Designing a minibinder against a Sphingobium polyketide cyclase: a step-by-step review

The target is a polyketide cyclase from Sphingobium, and the sequence shown may be only one domain of it. Enzymes of this type help close the rings of polyketide products.

Target sequence: MMLPARSFSVSIAMEAKALYDLIWQPEFFPKWALGLAESDLRMEDGRWQADGPEGPIHIRFTPYNDFGVMDHFVDTGEGPEIHVPLRVVENGAGAEVIITLFRQPDMDEERFAGDIKLVNRDLKALKKLVEG

The site combines helical residues (D21, L22, W24, P26, E27, F28, K31, K128 and L129) with loop residues (Q25, D40, Y64 and G132). It is a mixed surface: L22, W24, P26, F28 and L129 offer nonpolar contact, D21, E27 and D40 carry negative charge, and K31 and K128 carry positive charge.

The binder is an 80-residue minibinder that meets the target mainly through its helices 1 and 3.

Starting binder sequence: SDKDLSEEELNKRFVRLALELYALAKKGIEKGIPAEKIREAGERLIEEEFSLPKARRELKAILNRFIERQKEVEKAKRAQ

A model of the two together, with the target as the first chain:
Amino acid sequence: MMLPARSFSVSIAMEAKALYDLIWQPEFFPKWALGLAESDLRMEDGRWQADGPEGPIHIRFTPYNDFGVMDHFVDTGEGPEIHVPLRVVENGAGAEVIITLFRQPDMDEERFAGDIKLVNRDLKALKKLVEG
Amino acid sequence: SDKDLSEEELNKRFVRLALELYALAKKGIEKGIPAEKIREAGERLIEEEFSLPKARRELKAILNRFIERQKEVEKAKRAQ
């Protein structure tokens, strides 16, 4: 089944590979992202987890790579993992940071619109932090 | 001192220092300064700004990655 999807991006005046090296780690998300990082992200028993509305959730991150991929996958314990693509790609001397949100089947339009606003706010915050 | 800062203040300091380390690595490698001297200077900056062990480890790892990336960039420029 295909889910409704929206993608968002921001241009950042920093060399893309350096930007990736700065922001790729899971621990870095709470430094700029409110919409992408749930509550208290922590490592327990060899797994990343956070507090979800129905108990602990587990989060799997893509490993370090040369392709700018820093996706994460949210395992709520029910159904397939929720994929959150996040990419840092070259744009000449700068970078584009691109995020895709998939509207989950149990998510109403208002909640999805709220998530969109938070993601765009997070991207703007990242740009401001990196560019000064 | 980082011990007296709010989480928001710590995050801003962390990112600002990381950007200083990026500039240090970039300029140092472009000028041909030995990587070990660049690392020593960056580590002094980290220790001046943070006493928290986790933040120090993270910033030292970031510094090392910036140095290695700038070596690759400089090597590629010379190969052109």
């Amino acid at each position: 089944m295909m889910l409704p999807a929206r993608s968002f991006s921001v241009s950042i005046a920093m060399e893309a590979k350096a930007l990736y090296d700065l922001i790729w780690q899971p621990e870095f998300f709470p430094k700029w992202a409110l919409g992408l990082a749930e509550s208290d992200l922590r490592m327990e028993d060899g797994r990343w987890q956070a507090d979800g509305p129905e108990g602990p959730i587990h989060i799997r991150f893509t490993p370090y790579n040369d392709f700018g991929v820093m996706d994460h996958f949210v395992d709520t314990g029910e159904g397939p993992e929720i994929h959150v693509p996040l990419r840092v790609v070259e744009n000449g001397a700068g970078a584009e940071v691109i995020i895709t949100l998939f509207r989950q089947p149990d998510m109403d339009e208002e909640r999805f619109a709220g998530d969109i606003k938070l993601v765009n706010r997070d991207l703007k915050a990242l740009k401001k932090l990196v560019e000064g | 001192s980082d011990k007296d800062l709010s989480e928001e203040e710590l995050n801003k300091r962390f990112v600002r220092l990381a950007l200083e380390l990026y500039a240090l690595a970039k300029k140092g490698i472009e000028k041909g300064i030995p990587a070990e001297k660049i690392r020593e200077a960056g580590e002094r900056l980290i220790e001046e700004e943070f006493s928290l062990p986790k933040a120090r480890r993270e910033l030292k790892a970031i510094l090392n990655r910036f140095i290695e990336r700038q070596k690759e960039v400089e090597k590629a420029k010379r190969a052109q």

In the starting design, helix 1 of the binder places N11 against target K31, F14 against F28 and K31, V15 against F28 and L129, L19 against M14 and L22, and Y22 against A18. Helix 3 places R65 on W24 and F66 on D21 and L22, while R69 forms a salt bridge with D21 and a hydrogen bond to Y64, with target K17 as a like charge nearby. All structures and outcomes here are a model's predictions; nothing has been tested in the laboratory.

The first step makes four substitutions in the binder: N11D, F14D, I62F and F66I. Together they are predicted to destabilize the complex, so the starting design remains the current lead. The model no longer places the binder with confidence, which leaves no new contacts to read. A likely contributor is F14D, which swaps an aromatic ring for a charge beside target F28, but the four changes cannot be separated.

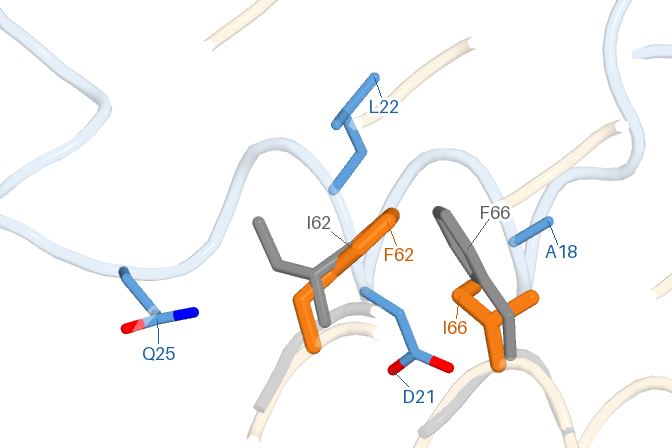
Binder substitutions F66I and I62F near target A18, D21, L22 and Q25, with old side chains gray, new ones orange and target residues blue. The close-ups each come from a single predicted structure, whose polar contacts are dashed; the text counts only contacts that most of the models share.

The next step is a single substitution on helix 3, R69Q. It is predicted to leave the stability of the complex about the same, and the lead is unchanged. R69 had a salt bridge with target D21, a hydrogen bond to Y64 and the like charge of K17 close by. Q69 keeps a hydrogen bond to Y64 and rests against that residue. Losing the attraction to D21 may be offset by losing the repulsion from K17.

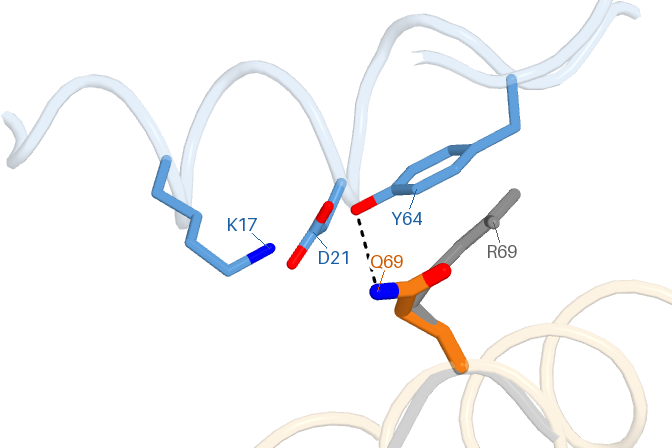
Binder substitution R69Q beside target K17, D21 and Y64, with the old binder laid onto the new pose.

Step three combines K54Y and R69N, both on helix 3. The pair is predicted to be nearly neutral for the complex, and the lead stays as it was. K54 had no steady contact with the target, and Y54 only grazes E27. N69 gives up the salt bridge with D21 and the hydrogen bond to Y64, and lies against K17 instead. As with R69Q, removing the arginine's charge may remove a repulsion along with an attraction.

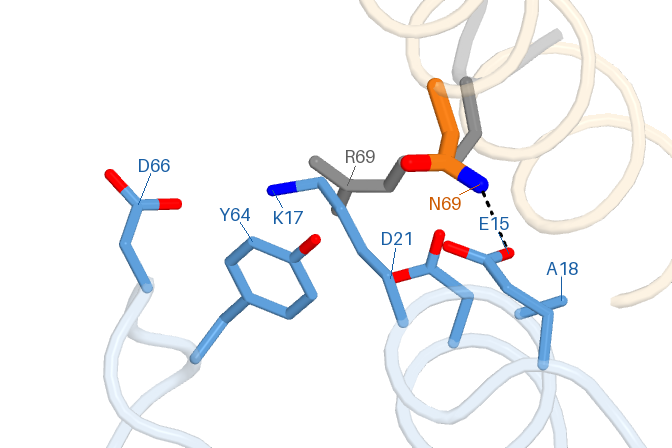
Binder substitution R69N, with target E15, K17, A18, D21, Y64 and D66.

Step four changes two helix 1 residues, F14H and L19F. This combination is predicted to destabilize the complex, and the lead is kept. F14 had covered target F28 and K31, while L19 had sat against M14 and L22. The new pose is too uncertain to show what replaces those contacts. Histidine is more polar than phenylalanine and F19 is bulkier than leucine, so either could fit poorly, but the step does not say which matters.

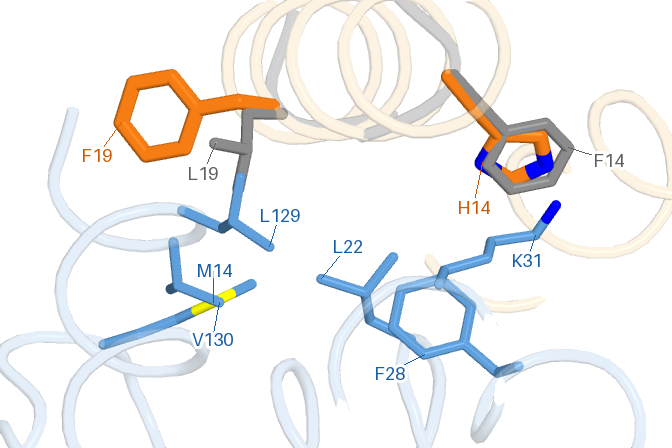
Binder substitutions L19F and F14H near target M14, L22, F28, K31, L129 and V130, with the variant laid onto the earlier design's pose.

Step five is F66K alone, on helix 3. It is predicted to stabilize the complex, and the resulting design becomes the current lead. F66 had rested on target D21 and L22; K66 forms a salt bridge with D21 instead. On helix 1, the side chain of Y22 also gains hydrogen bonds to the backbone of D21 and to Q25. The likely reason is charge: a lysine suits an acidic neighbor better than a phenylalanine does.

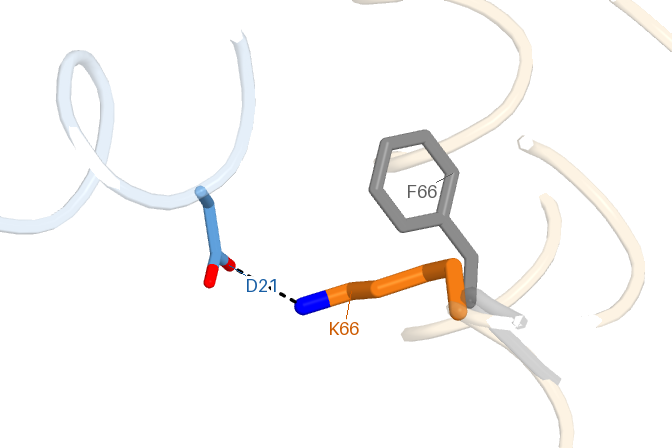
Binder substitution F66K at target D21, with the old binder laid onto the new pose.

Step six makes four substitutions on that lead: S1N in the N-terminal loop, Y22I and I29L on helix 1, and R69Q on helix 3. The set is predicted to stabilize the complex further, and it is carried forward as the new lead. Positions 1 and 29 have no steady target contact before or after. I22 trades the tyrosine's hydrogen bonds for nonpolar contact with D21 and L22, and Q69 drops the salt bridge with D21 but stays against Y64. Elsewhere, N11 moves from K31 to L129, K12 reaches G132 and A61 reaches E27. I22 may suit the nonpolar side chain of L22, but the gain belongs to the set.

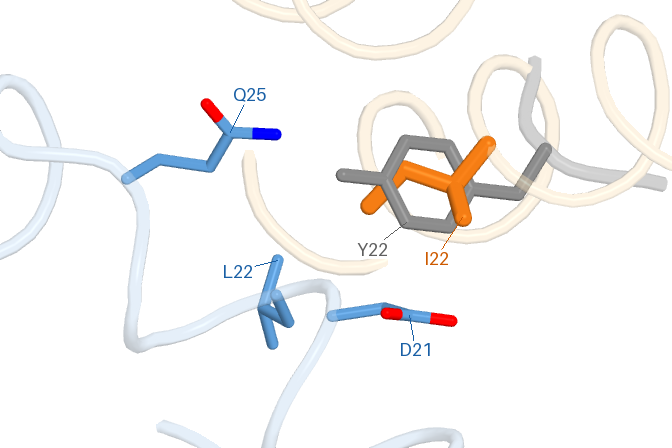
Binder substitution Y22I, with target D21, L22 and Q25.

Step seven tests K66I by itself. It is expected to make little difference to the complex, so K66 stays in the lead. The salt bridge from K66 to target D21 disappears, and I66 makes only slight contact with Q25. At the same time, binder K26 forms a salt bridge with D21. That substitute partner may be why the loss costs so little.

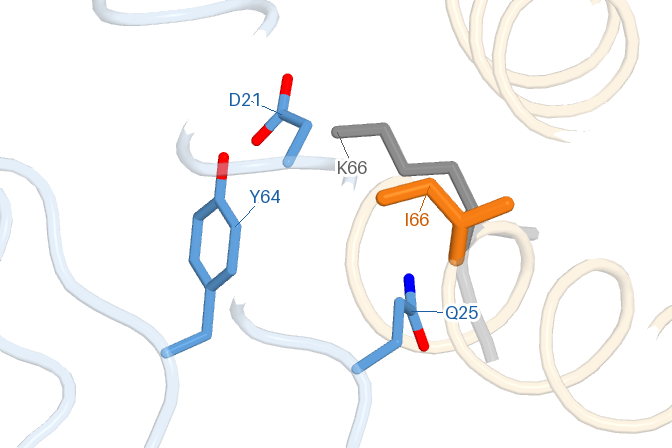
Binder substitution K66I among target D21, Q25 and Y64.

Step eight is Q69M, again a single substitution. The model predicts that it strongly destabilizes the complex, and the lead is retained. Q69 rests on target Y64, while M69 touches both Y64 and W24. On paper that is more contact, so the listed contacts do not explain the large loss.

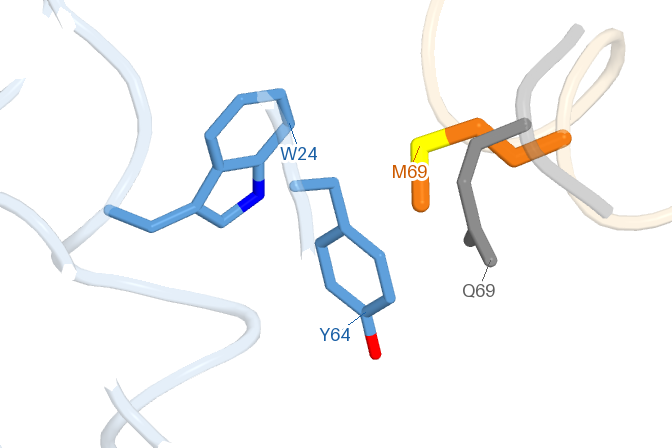
Binder substitution Q69M against target W24 and Y64.

Step nine groups A18P and L19Y on helix 1 with A61G and Q69M on helix 3. The group is predicted to destabilize the complex severely, and the lead does not change. No reliable pose remains from which to read new contacts. Q69M already carried a large predicted penalty alone, and proline within a helix tends to disrupt it, so at least two of the changes are plausible contributors.

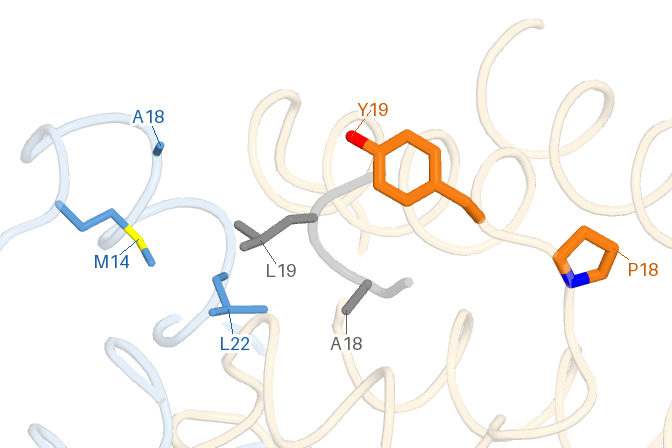
Binder substitutions L19Y and A18P near target M14, A18 and L22, with the variant laid onto the earlier design's pose.

Step ten pairs V15I on helix 1 with Q69K on helix 3. A large destabilization of the complex is predicted, and the pair is not kept. I15 still meets target F28 and L129, and K69 still meets Y64. The recorded loss is at R65, whose hydrogen bond to Q25 goes. That seems a small change for so large an effect, and the contacts do not settle which substitution is responsible.

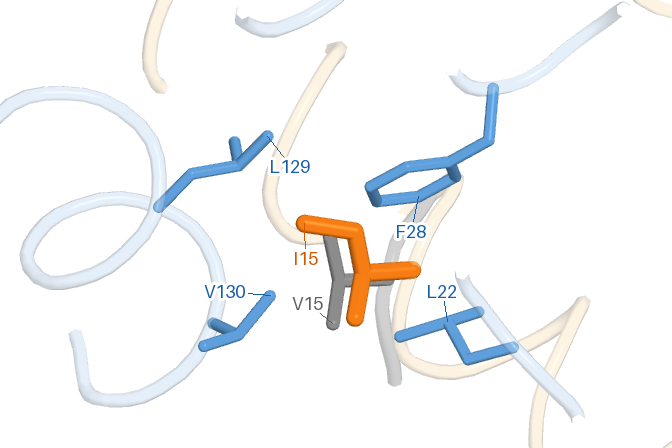
Binder substitution V15I, with target L22, F28, L129 and V130.

Step eleven brings together I22D and K54L. The pair is predicted to destabilize the complex, leaving the lead in place. I22 had covered target D21 and L22, whereas D22 only brushes D21. K54 had formed a salt bridge with D40, and L54 has no steady contact. N11 and K12 gain hydrogen bonds to the backbone of K31 and K128, but contacts with L129, G132 and E27 are lost. Charge offers a likely reason: one change sets an acid beside an acid, and the other removes a lysine paired with one.

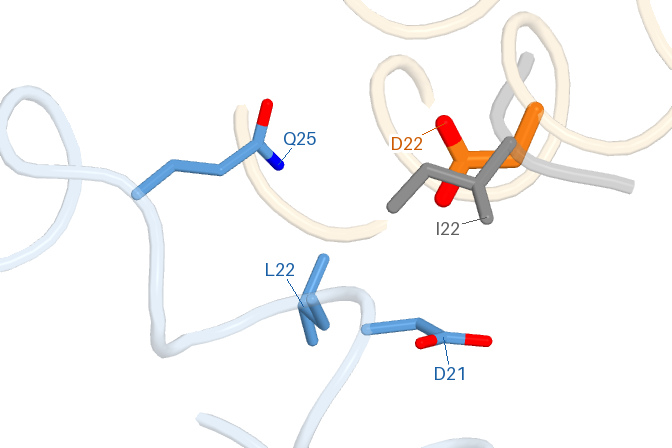
Binder substitution I22D facing target D21, L22 and Q25.

Step twelve returns to one position with Q69Y. This too is predicted to destabilize the complex, and Q69 remains in the lead. Y69 keeps the contact with target Y64 and adds a hydrogen bond to D66. Meanwhile N11 loses L129, K12 loses G132 and A61 loses E27. The larger side chain may disturb the fit elsewhere, outweighing its local gain.

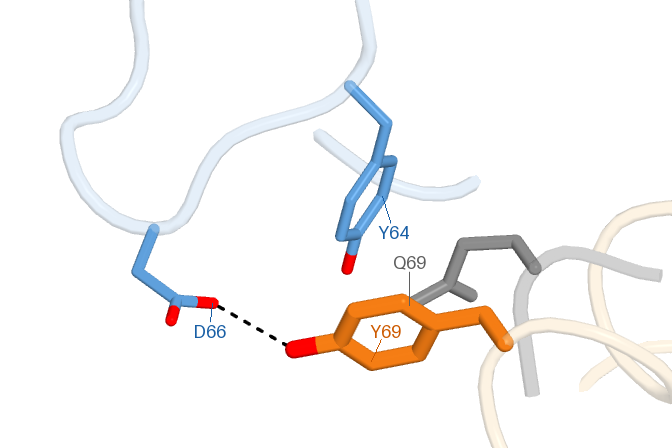
Binder substitution Q69Y beside target Y64 and D66.

Step thirteen joins I22V with R65H. Together they are predicted to destabilize the complex strongly, and the lead stands. R65 had lain against target W24 and P26, hydrogen-bonded to Q25 and formed a salt bridge with E27; H65 keeps only contact and a hydrogen bond with E27. V22 makes slight contact with D21, and E58 no longer rests on E27. The shorter histidine probably cannot replace all that arginine does, although I22V may also contribute.

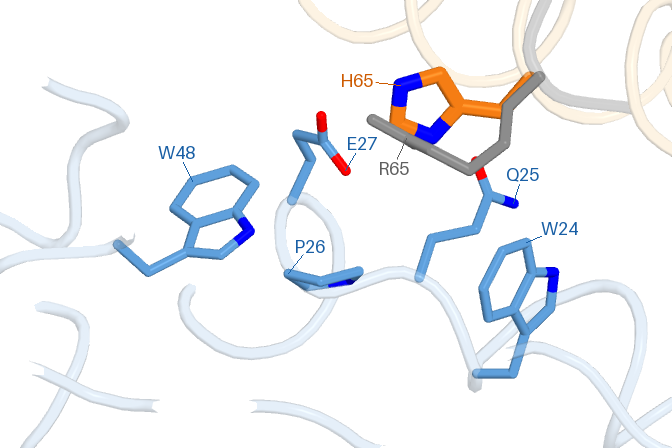
Binder substitution R65H, with target W24, Q25, P26, E27 and W48.

Step fourteen combines two helix 3 changes, E58H and Q69M. The complex is predicted to be far less stable, so neither is adopted. H58 still lies against target E27 but loses the salt bridge that E58 made with K31, while N11 gains a hydrogen bond to K31. Since Q69M alone was predicted to be very costly, this step says little about E58H.

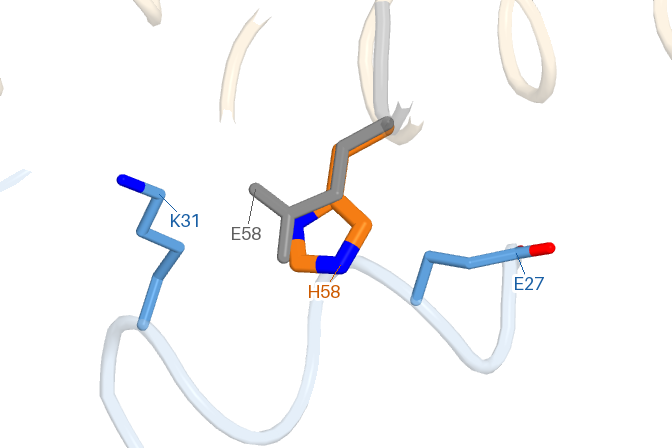
Binder substitution E58H between target E27 and K31.

Step fifteen is V15E alone. It is predicted to destabilize the complex by a large margin, and V15 stays in the lead. The valine had sat against target F28 and L129; with glutamate there, the model gives no dependable pose. A charged side chain is a likely mismatch for these nonpolar neighbors.

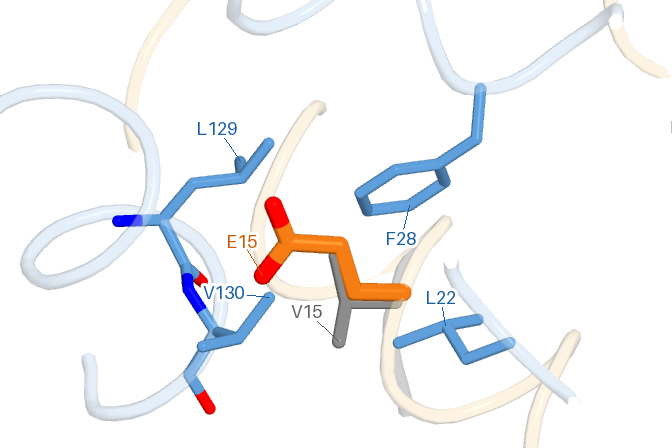
Binder substitution V15E near target L22, F28, L129 and V130, with the variant laid onto the earlier design's pose.

Step sixteen pairs I22G with A61F. A strongly destabilized complex is the prediction, and the lead is unchanged. G22 has no steady contact where I22 had covered target D21 and L22, and F61 touches Q25 instead of E27. The whole pose shifts, with contacts to L129 and G132 lost. Glycine's lack of a side chain probably matters, but the bulk of F61 may too.

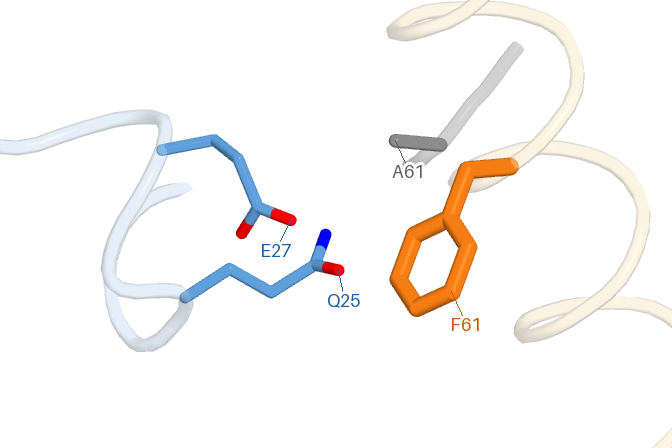
Binder substitution A61F by target Q25 and E27.

Step seventeen makes four substitutions: E8D, N11K and F14Y on helix 1, and E58Q on helix 3. They are jointly predicted to destabilize the complex strongly, and none is carried forward. Y14 keeps the contacts with target F28 and K31. K11 only skims K31 and L129, D8 loses a light contact with K128, and Q58 loses the salt bridge with K31. Less negative charge and more positive charge near target lysines is a plausible cause, though the effects are not separated.

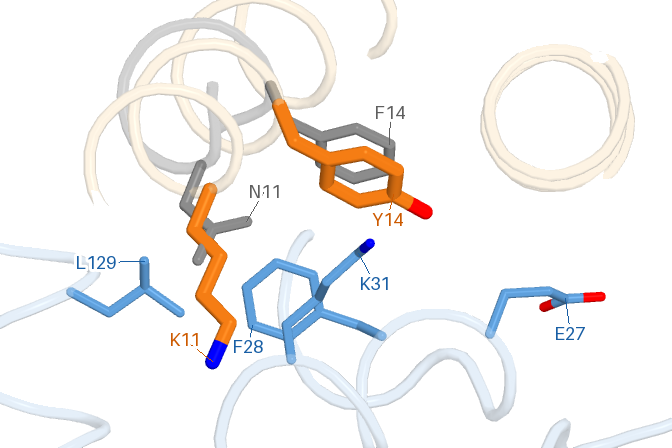
Binder substitutions F14Y and N11K around target E27, F28, K31 and L129.

Step eighteen shortens two helix 1 side chains, V15A and L19A. The pair is predicted to stabilize the complex, and it becomes the new lead. A15 still meets target F28 and L129; A19 keeps L22 but gives up M14. N11 shifts from L129 to K31, K12 gains a hydrogen bond to the backbone of K128, and A61 loses E27. Less bulk may suit this surface better, though the two alanines were not tested apart.

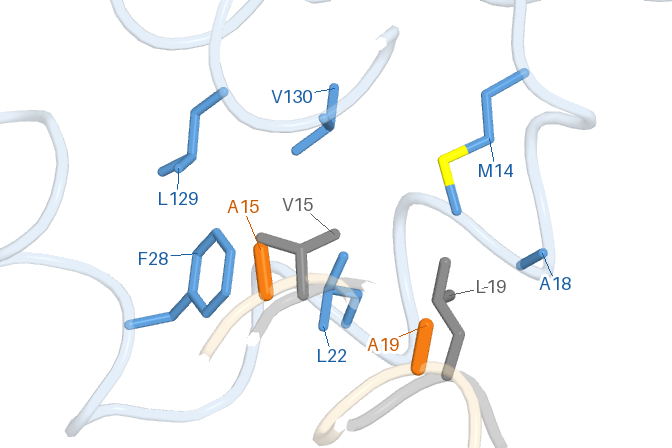
Binder substitutions V15A and L19A, with target M14, A18, L22, F28, L129 and V130.

That lead is the overall best design. It carries S1N, V15A, L19A, Y22I, I29L, F66K and R69Q, and is predicted to be far more stable in complex than the starting design, with a confidently modelled interface.

Final binder sequence: NDKDLSEEELNKRFARLAAELIALAKKGLEKGIPAEKIREAGERLIEEEFSLPKARRELKAILNRKIEQQKEVEKAKRAQ

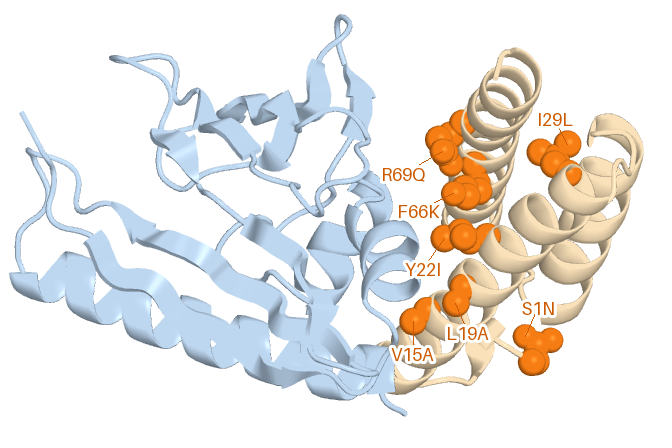
The whole final complex, with the target pale blue, the binder pale orange and the side chains that differ from the start as orange spheres.

For this target, the predictions favor a helix 1 that is nonpolar but not bulky. F14 covers F28 and K31, and the aspartate, histidine and tyrosine tried there all came in losing groups. Alanine at 15 and 19 is favored as a pair; glutamate at 15 is a clear thing to avoid, while the larger residues tried at 15 and 19 lost only in company with other changes. Isoleucine at 22 fits D21 and L22, and aspartate, valine and glycine there all belonged to losing pairs. N11 and K12 complete this face near K31, K128 and G132.

On helix 3, the predictions favor charges that answer the target's own. R65 serves W24, P26, Q25 and E27 at once, and E58 pairs with K31, although their replacements were never tested alone. I62 adds contact with Q25 and E27. K66 pairs with D21 and was better than phenylalanine, yet isoleucine later did about as well, so lysine is useful rather than essential. K54 is unsettled, since it lies near K31 in the final model but paired with D40 in an earlier one. At 69, against Y64, glutamine is the safest choice: arginine was about equal in the starting design, while methionine and tyrosine each lost when tried alone, for reasons the contacts only partly reveal.